Mutations in a minibinder designed against an acyl carrier protein

The target was an acyl carrier protein from Paenibacillaceae.

Target sequence: MLDMNEVKIKLIEITMEVTGEGEMPETDQIEESLQKPLEDWGVDSLSALELAVHLERNFGVRMEEKELANLETLADLVHAVEEKGKG

Starting binder sequence: SLEERLKKALRAFVKAMKKAGGGKSRRDVEKLFFRTLYGIIYNYAREKSDDDDDDDDEDDDDYLEEILEILKILKREFREKKRRVKEERKRRQ

Structure prediction before any mutation:
Amino acid sequence: MLDMNEVKIKLIEITMEVTGEGEMPETDQIEESLQKPLEDWGVDSLSALELAVHLERNFGVRMEEKELANLETLADLVHAVEEKGKG
Amino acid sequence: SLEERLKKALRAFVKAMKKAGGGKSRRDVEKLFFRTLYGIIYNYAREKSDDDDDDDDEDDDDYLEEILEILKILKREFREKKRRVKEERKRRQ
Repeated sequence: MLDMNEVKIKLIEITMEVTGEGEMPETDQIEESLQKPLEDWGVDSLSALELAVHLERNFGVRMEEKELANLETLADLVHAVEEKGKG
Repeated sequence: SLEERLKKALRAFVKAMKKAGGGKSRRDVEKLFFRTLYGIIYNYAREKSDDDDDDDDEDDDDYLEEILEILKILKREFREKKRRVKEERKRRQ
């Protein structure tokens, strides 16, 4: 069972760890942070793969190659986790 | 090994980036690199599963953790290689 609020928070935490940048937003700023472009987080191709593997470890969902290639924001990742985690 | 496959892909990426020359062309090279890495990692994960089909320890996901550690090492090497190439170009100029 996935709590999407926890997913959002965890994704931001993972992104900060992977990039070494950013700060945890206040609860009312989480949605705005998710819309931030991954490039602005400092996420490159390797960091995006790290995020995908973290998603599998933390949420049990596997991202498809083209989904990862088309990622623009953390909100895209949240959406993918939500769609794959229905059940 | 997984690390050797990824390092080979990194070397090919560095060569392609040197030939790219422009920002748009570099982004295309980065996208290809990402797809290559994804393929290597995904095949590695399958190979690990095939070795232990009857094992119940898939819940531990140890190969995912191994992948993450190797990606951290590769990322640091990638950044170092880009820095060296940039510095060597300046010294030769």

All structures were computed, and each effect on binding is a prediction from the modelled interface, not a measurement.

1. When introduced into the starting binder, F33Q/F34I impaired predicted binding to the target. Both positions lay in the binder's second helix. F34 had rested against target S45, L49, L68 and A69, and the smaller isoleucine no longer reached L49. Q33 formed a hydrogen bond to target S45, where F33 had made no lasting contact. The new bond may not have repaid the lost nonpolar packing, although the mutations were not tested separately. The starting design remained the template, the best design so far and the basis for the next mutant.

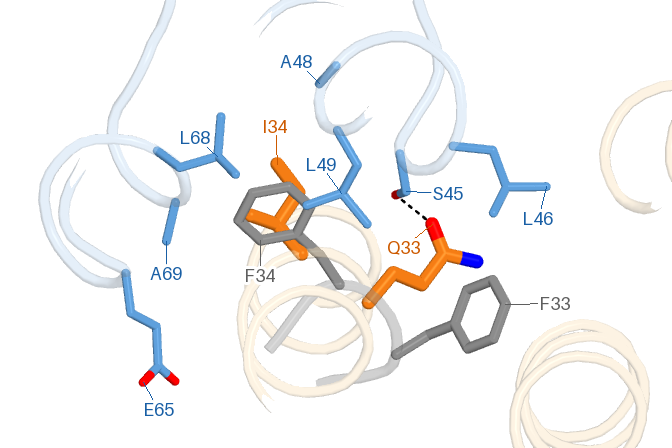
F34I and F33Q, with old side chains in gray, new ones in orange, and target residues including S45, L49, L68 and A69 in blue. Throughout, dashed lines are the polar contacts of just the one model drawn; a bond that most other predictions lack is treated as absent in the text.

2. With L37K/L74P, predicted binding became far worse. Binder L37, in helix 2, had lain against target L46 and L49, while L74, in helix 3, had also met target L46. The mutant could not be placed reliably on the target, so its contacts were unknown. A charge beside two leucines and a proline within a helix were both plausible causes. The template was kept.

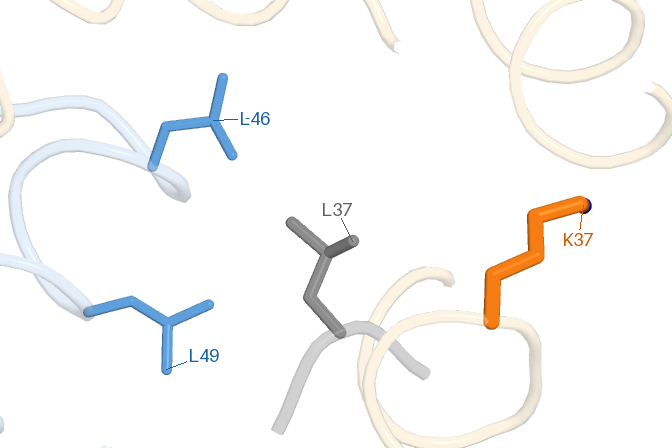
L37K beside target L46 and L49, with the mutant laid onto the earlier design's pose.

3. Relative to the template, R46D/Y63I made the predicted interaction stronger. R46, in binder helix 2, had lacked a steady partner, whereas D46 formed a salt bridge with target R62. In helix 3, I63 gave up the tyrosine's faint contact with target E56, and binder D61 gained a salt bridge with target R57. Pairing acidic side chains with these target arginines probably helped, though a contribution from Y63I could not be excluded. This mutant became the template.

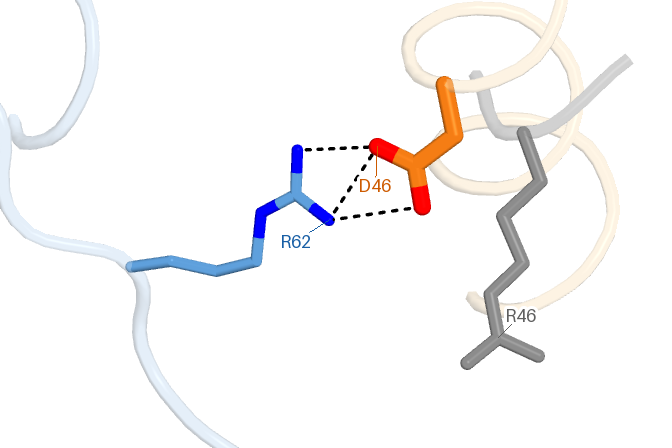
R46D shown with target R62.

4. Introducing F34M/L64F improved predicted binding. In binder helix 2, the flexible M34 lay against target S45 and L46, where the phenylalanine had met S45 and L49. In helix 3, F64 kept the leucine's target partners, V53, E56 and R57, and its broader ring may have covered them more fully. Binder E30 gained a hydrogen bond to target S45, while binder L37, Y38 and D61 lost their contacts with target L46, L49 and R57, respectively. These mixed changes singled out neither mutation, and both were carried forward.

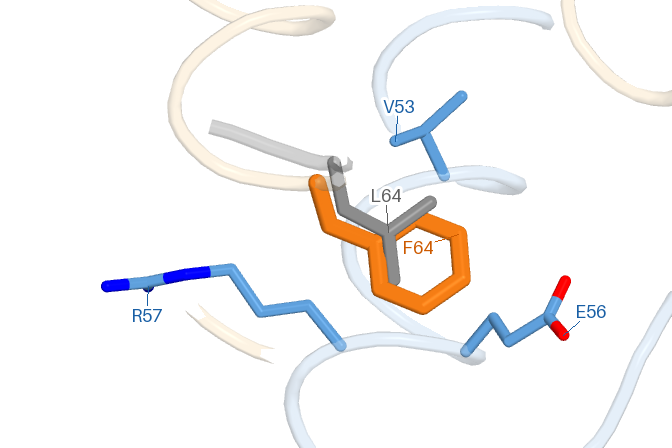
L64F shown with target V53, E56 and R57.

5. In the case of R35Y/R79D, modelled binding got worse. Each binder arginine had formed a salt bridge, R35 in helix 2 with target E65 and R79 in helix 3 with target D44. Y35 touched target E65 and A69 but offered no opposite charge, and D79 placed a negative charge close to target D44. Hydrogen bonds from binder E30 and K75 also disappeared. Poorer charge pairing probably outweighed the new packing made by binder M34 and Y38, and the template was unchanged.

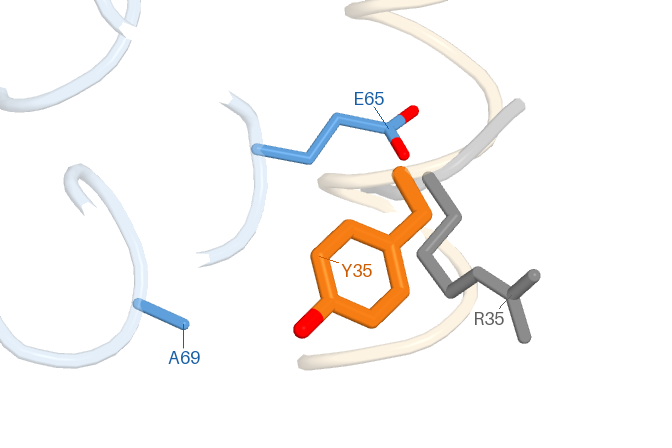
R35Y shown with target E65 and A69.

6. Compared with the template, A45L/K81E strengthened the computed interaction. A45, in binder helix 2, had only grazed target R62, and the longer leucine grazed both E56 and R62. Position 81, in helix 3, made no lasting contact with either side chain. The salt bridge between binder D61 and target R57 returned, but the contacts of the mutated residues did little to explain the gain. Both mutations entered the template.

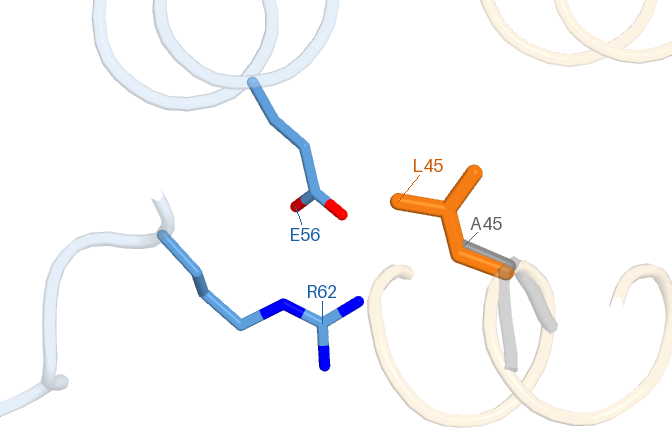
A45L shown with target E56 and R62.

7. When placed in this binder, L6Y/K72V impaired predicted binding. Position 6, in helix 1, had no steady target contact before or after, and position 72, in helix 3, merely brushed target E50 in both forms. Binder E30 lost its hydrogen bond to target S45, and binder K75 no longer packed against target E50. The direct contacts did not account for the result; an indirect effect, perhaps from valine's poor fit to helices, was possible. Neither mutation was retained.

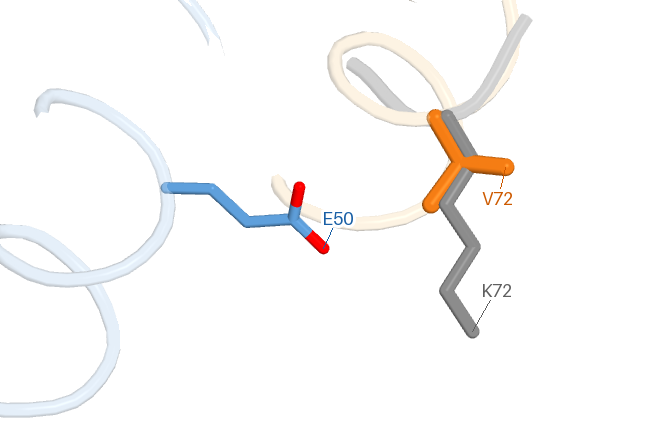
K72V shown with target E50.

8. With Y42L/L68F, binding was predicted to get worse. L42, in binder helix 2, still lay against target R62. F68, in helix 3, kept the leucine's contacts with target E50, V53 and H54 and added R57. Elsewhere, binder Y38 gained target L49 and A52 but lost E64 and its hydrogen bond to the E65 backbone, and binder I67 parted from target V53. The altered side-chain sizes may have shifted how the helices sat, so that added contacts did not mean a better fit. The template stood.

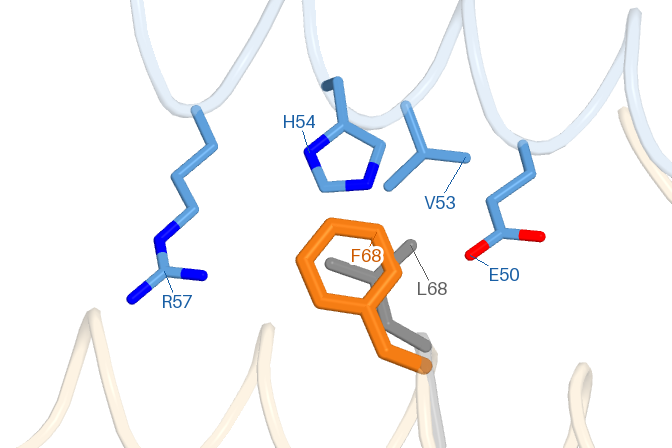
L68F shown with target E50, V53, H54 and R57.

9. Relative to the template, Y42F/K75S made the modelled interaction weaker. Lacking the hydroxyl, F42 in binder helix 2 met target A52 and V53 as well as R62. K75, in helix 3, had formed a salt bridge with target E50 and a hydrogen bond to the backbone of target V18, while also lying against target L46. The short serine kept only the L46 contact. Loss of the lysine's reach and charge was a likely cause, although binder Y38 also lost a hydrogen bond and Y42F may have contributed. The mutant was set aside.

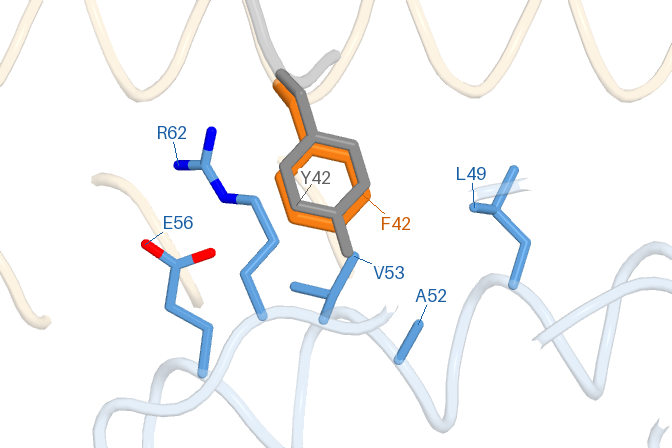
Y42F shown with target L49, A52, V53, E56 and R62.

10. Introducing L45I/L68K impaired computed binding. In binder helix 2, I45 brushed target E56 and R62 just as the leucine had. In helix 3, K68 formed a salt bridge with target E17 but abandoned the surface of E50, V53 and H54 that L68 had covered. An ion pair, which must compete with water, was apparently a poor exchange for that packing, though the isoleucine's share was unknown. The template was retained.

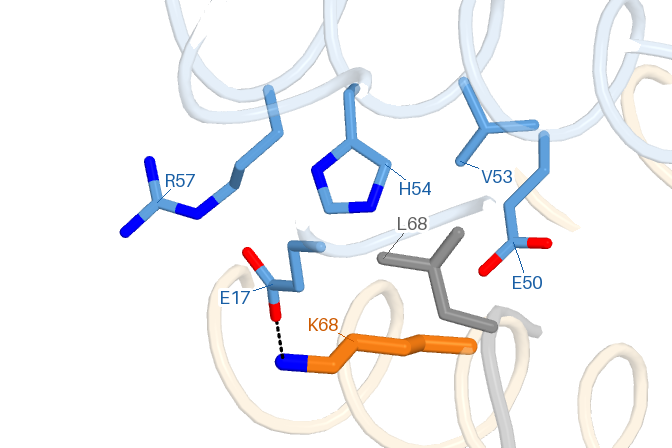
L68K shown with target E17, E50, V53, H54 and R57.

11. For Y42D/R79E, predicted binding became far worse. D42, in binder helix 2, replaced the tyrosine's packing against target R62 with a salt bridge. R79, in helix 3, had paired with target D44 and donated a hydrogen bond to target S47; E79 lost both interactions and brought a like charge near D44. Binder F64 also lost contact with target V53. Repulsion at position 79 would agree with mutant 5, and removal of the ring at 42 may have added to the cost. Neither mutation was carried forward.

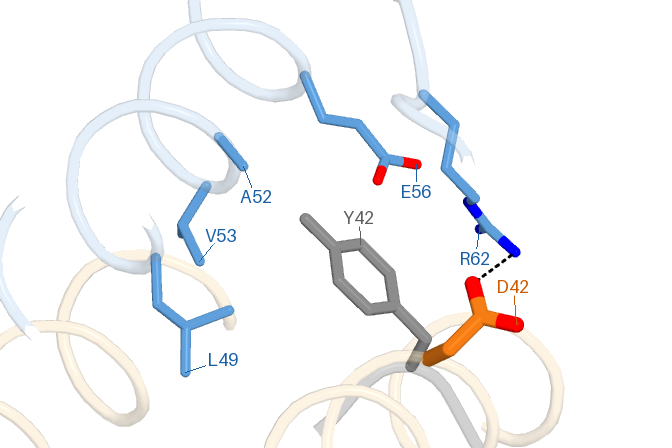
Y42D shown with target L49, A52, V53, E56 and R62.

12. Against the template, L37Q/L74D made the predicted interaction much weaker. L37, in binder helix 2, had rested on target L49, and L74, in helix 3, had lightly touched target L46. No dependable arrangement of the complex emerged. As in mutant 2, replacing both leucines may have removed nonpolar cover from the target or disturbed the binder's own helices, and the two positions could not be judged apart. The template stayed as it was.

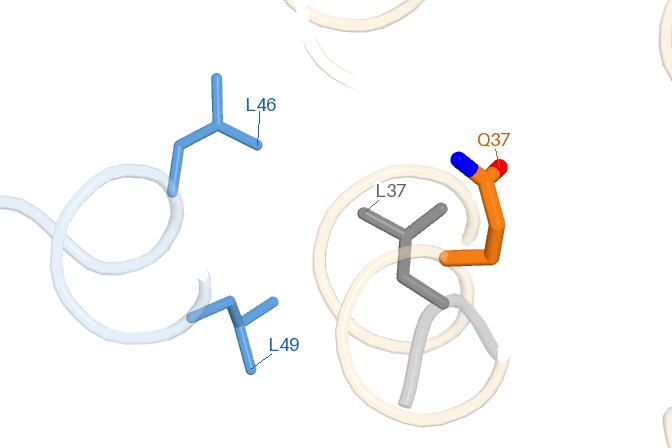
L37Q shown with target L46 and L49.

13. When introduced into binder helix 2, R35H/I41F impaired modelled binding. H35 still touched target E65, but a hydrogen bond replaced the arginine's salt bridge. F41 met target L49 as the isoleucine had, while binder L37 lost its contact with that residue. A mostly neutral histidine may have been a weaker partner for the glutamate, and the bulky phenylalanine may have crowded L37 one turn away. The mutant was not adopted.

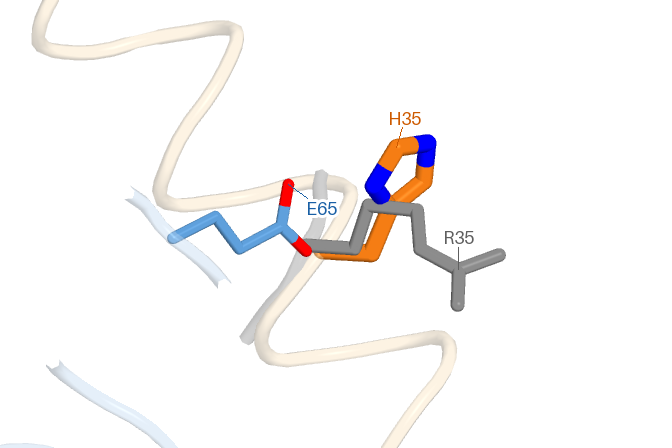
R35H shown with target E65.

14. With D46E/F64A, computed binding got worse. E46, in binder helix 2, preserved the salt bridge with target R62. A64, in helix 3, reached only target R57, whereas the phenylalanine had also covered V53 and E56. The lost packing was the more evident explanation, although the longer acid at 46 was not tested alone. The template was again kept.

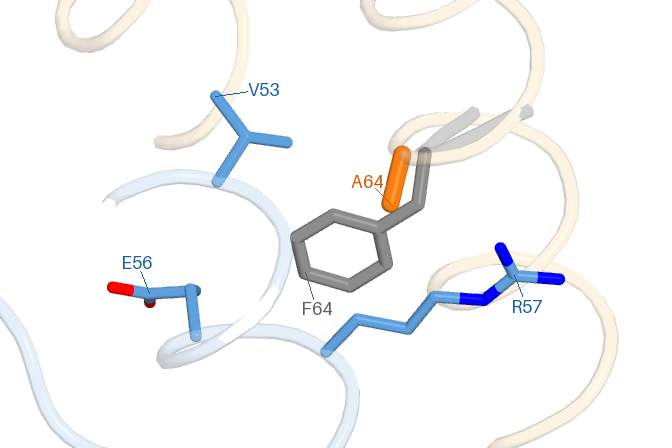
F64A shown with target V53, E56 and R57.

15. Relative to the template, Y38K/L71N made the predicted interaction far weaker. Y38, in binder helix 2, had formed hydrogen bonds to the target backbone at M63 and E65 and lain against target E64, E65 and L68. K38 touched target L49 and L68 but made neither bond. In helix 3, L71 had packed against target E50, whereas the polar N71 only skimmed L46, L49 and E50. Loosening both helices at once probably explained the size of the loss. Both mutations were discarded.

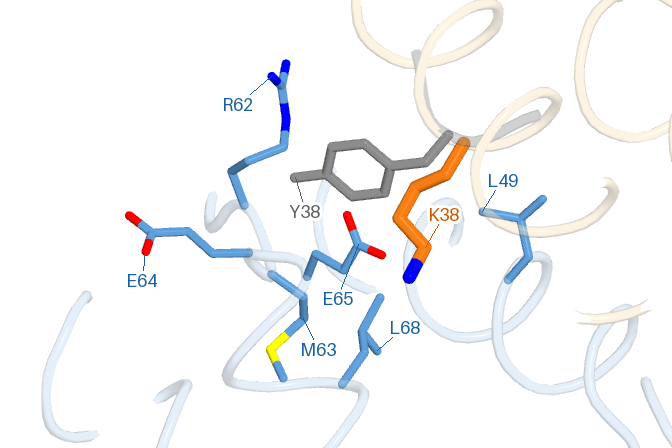
Y38K shown with target L49, R62, M63, E64, E65 and L68.

16. Introducing Y42R/F64E greatly impaired predicted binding. R42, in binder helix 2, gained a salt bridge with target E56 but lay against the like-charged target R62. Binder E64, in helix 3, still touched target V53 and R57 but put its carboxylate near target E56. Binder E30 and Y38 each lost a hydrogen bond, and binder I41 parted from target L49. With acidic and basic target residues so close together, each new charge seemed to meet a repulsion that the neutral rings had avoided. The template was unchanged.

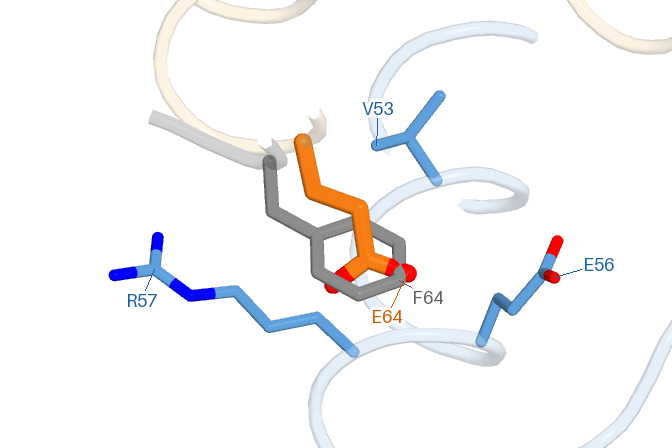
F64E shown with target V53, E56 and R57.

The best design overall was mutant 6, which carried F34M/A45L/R46D/Y63I/L64F/K81E. Its interface was modelled with confidence, and it was predicted to bind far better than the starting design.

Final binder sequence: SLEERLKKALRAFVKAMKKAGGGKSRRDVEKLFMRTLYGIIYNYLDEKSDDDDDDDDEDDDDIFEEILEILKILKREFREEKRRVKEERKRRQ

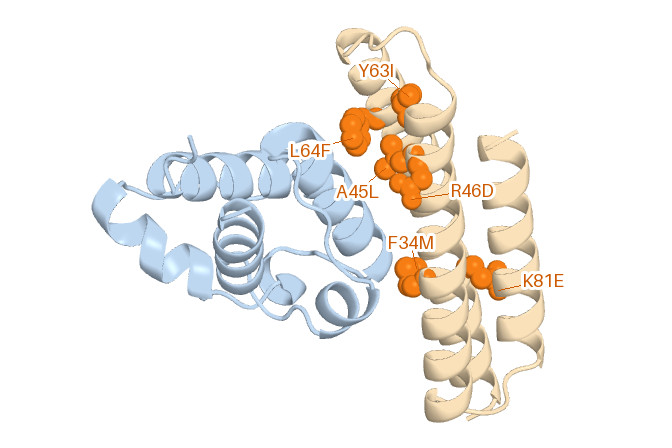
The final complex, with the target in pale blue, the binder in pale orange and the side chains that differ from the start as orange spheres.

The predictions favored an interface carried by binder helices 2 and 3, with a largely nonpolar center. Because mutations came in pairs, preferences at single positions remained inferences. Binder M34, L37, I41 and F78 covered the region of target L46 and L49, while binder F64, I67, L68 and L71 covered the target helix from E50 to R57, with a large ring favored at 64 and leucine at 68. Tyrosine was favored at binder position 38, where it combined packing with hydrogen bonds to the target backbone, and at 42, against target R62.

Around this center, the predictions favored complementary charges: acids at binder positions 46 and 61 facing target R62 and R57, and long basic side chains at 35, 75 and 79 facing target E65, E50 and D44. They disfavored an acid at binder position 79, charges at 42, 64 or 68, and short side chains at 64 or 75. Replacing binder L37 and L74 together, or Y38 and L71 together, was among the costliest changes, and a new salt bridge did not improve any mutant that gave up central packing to make it.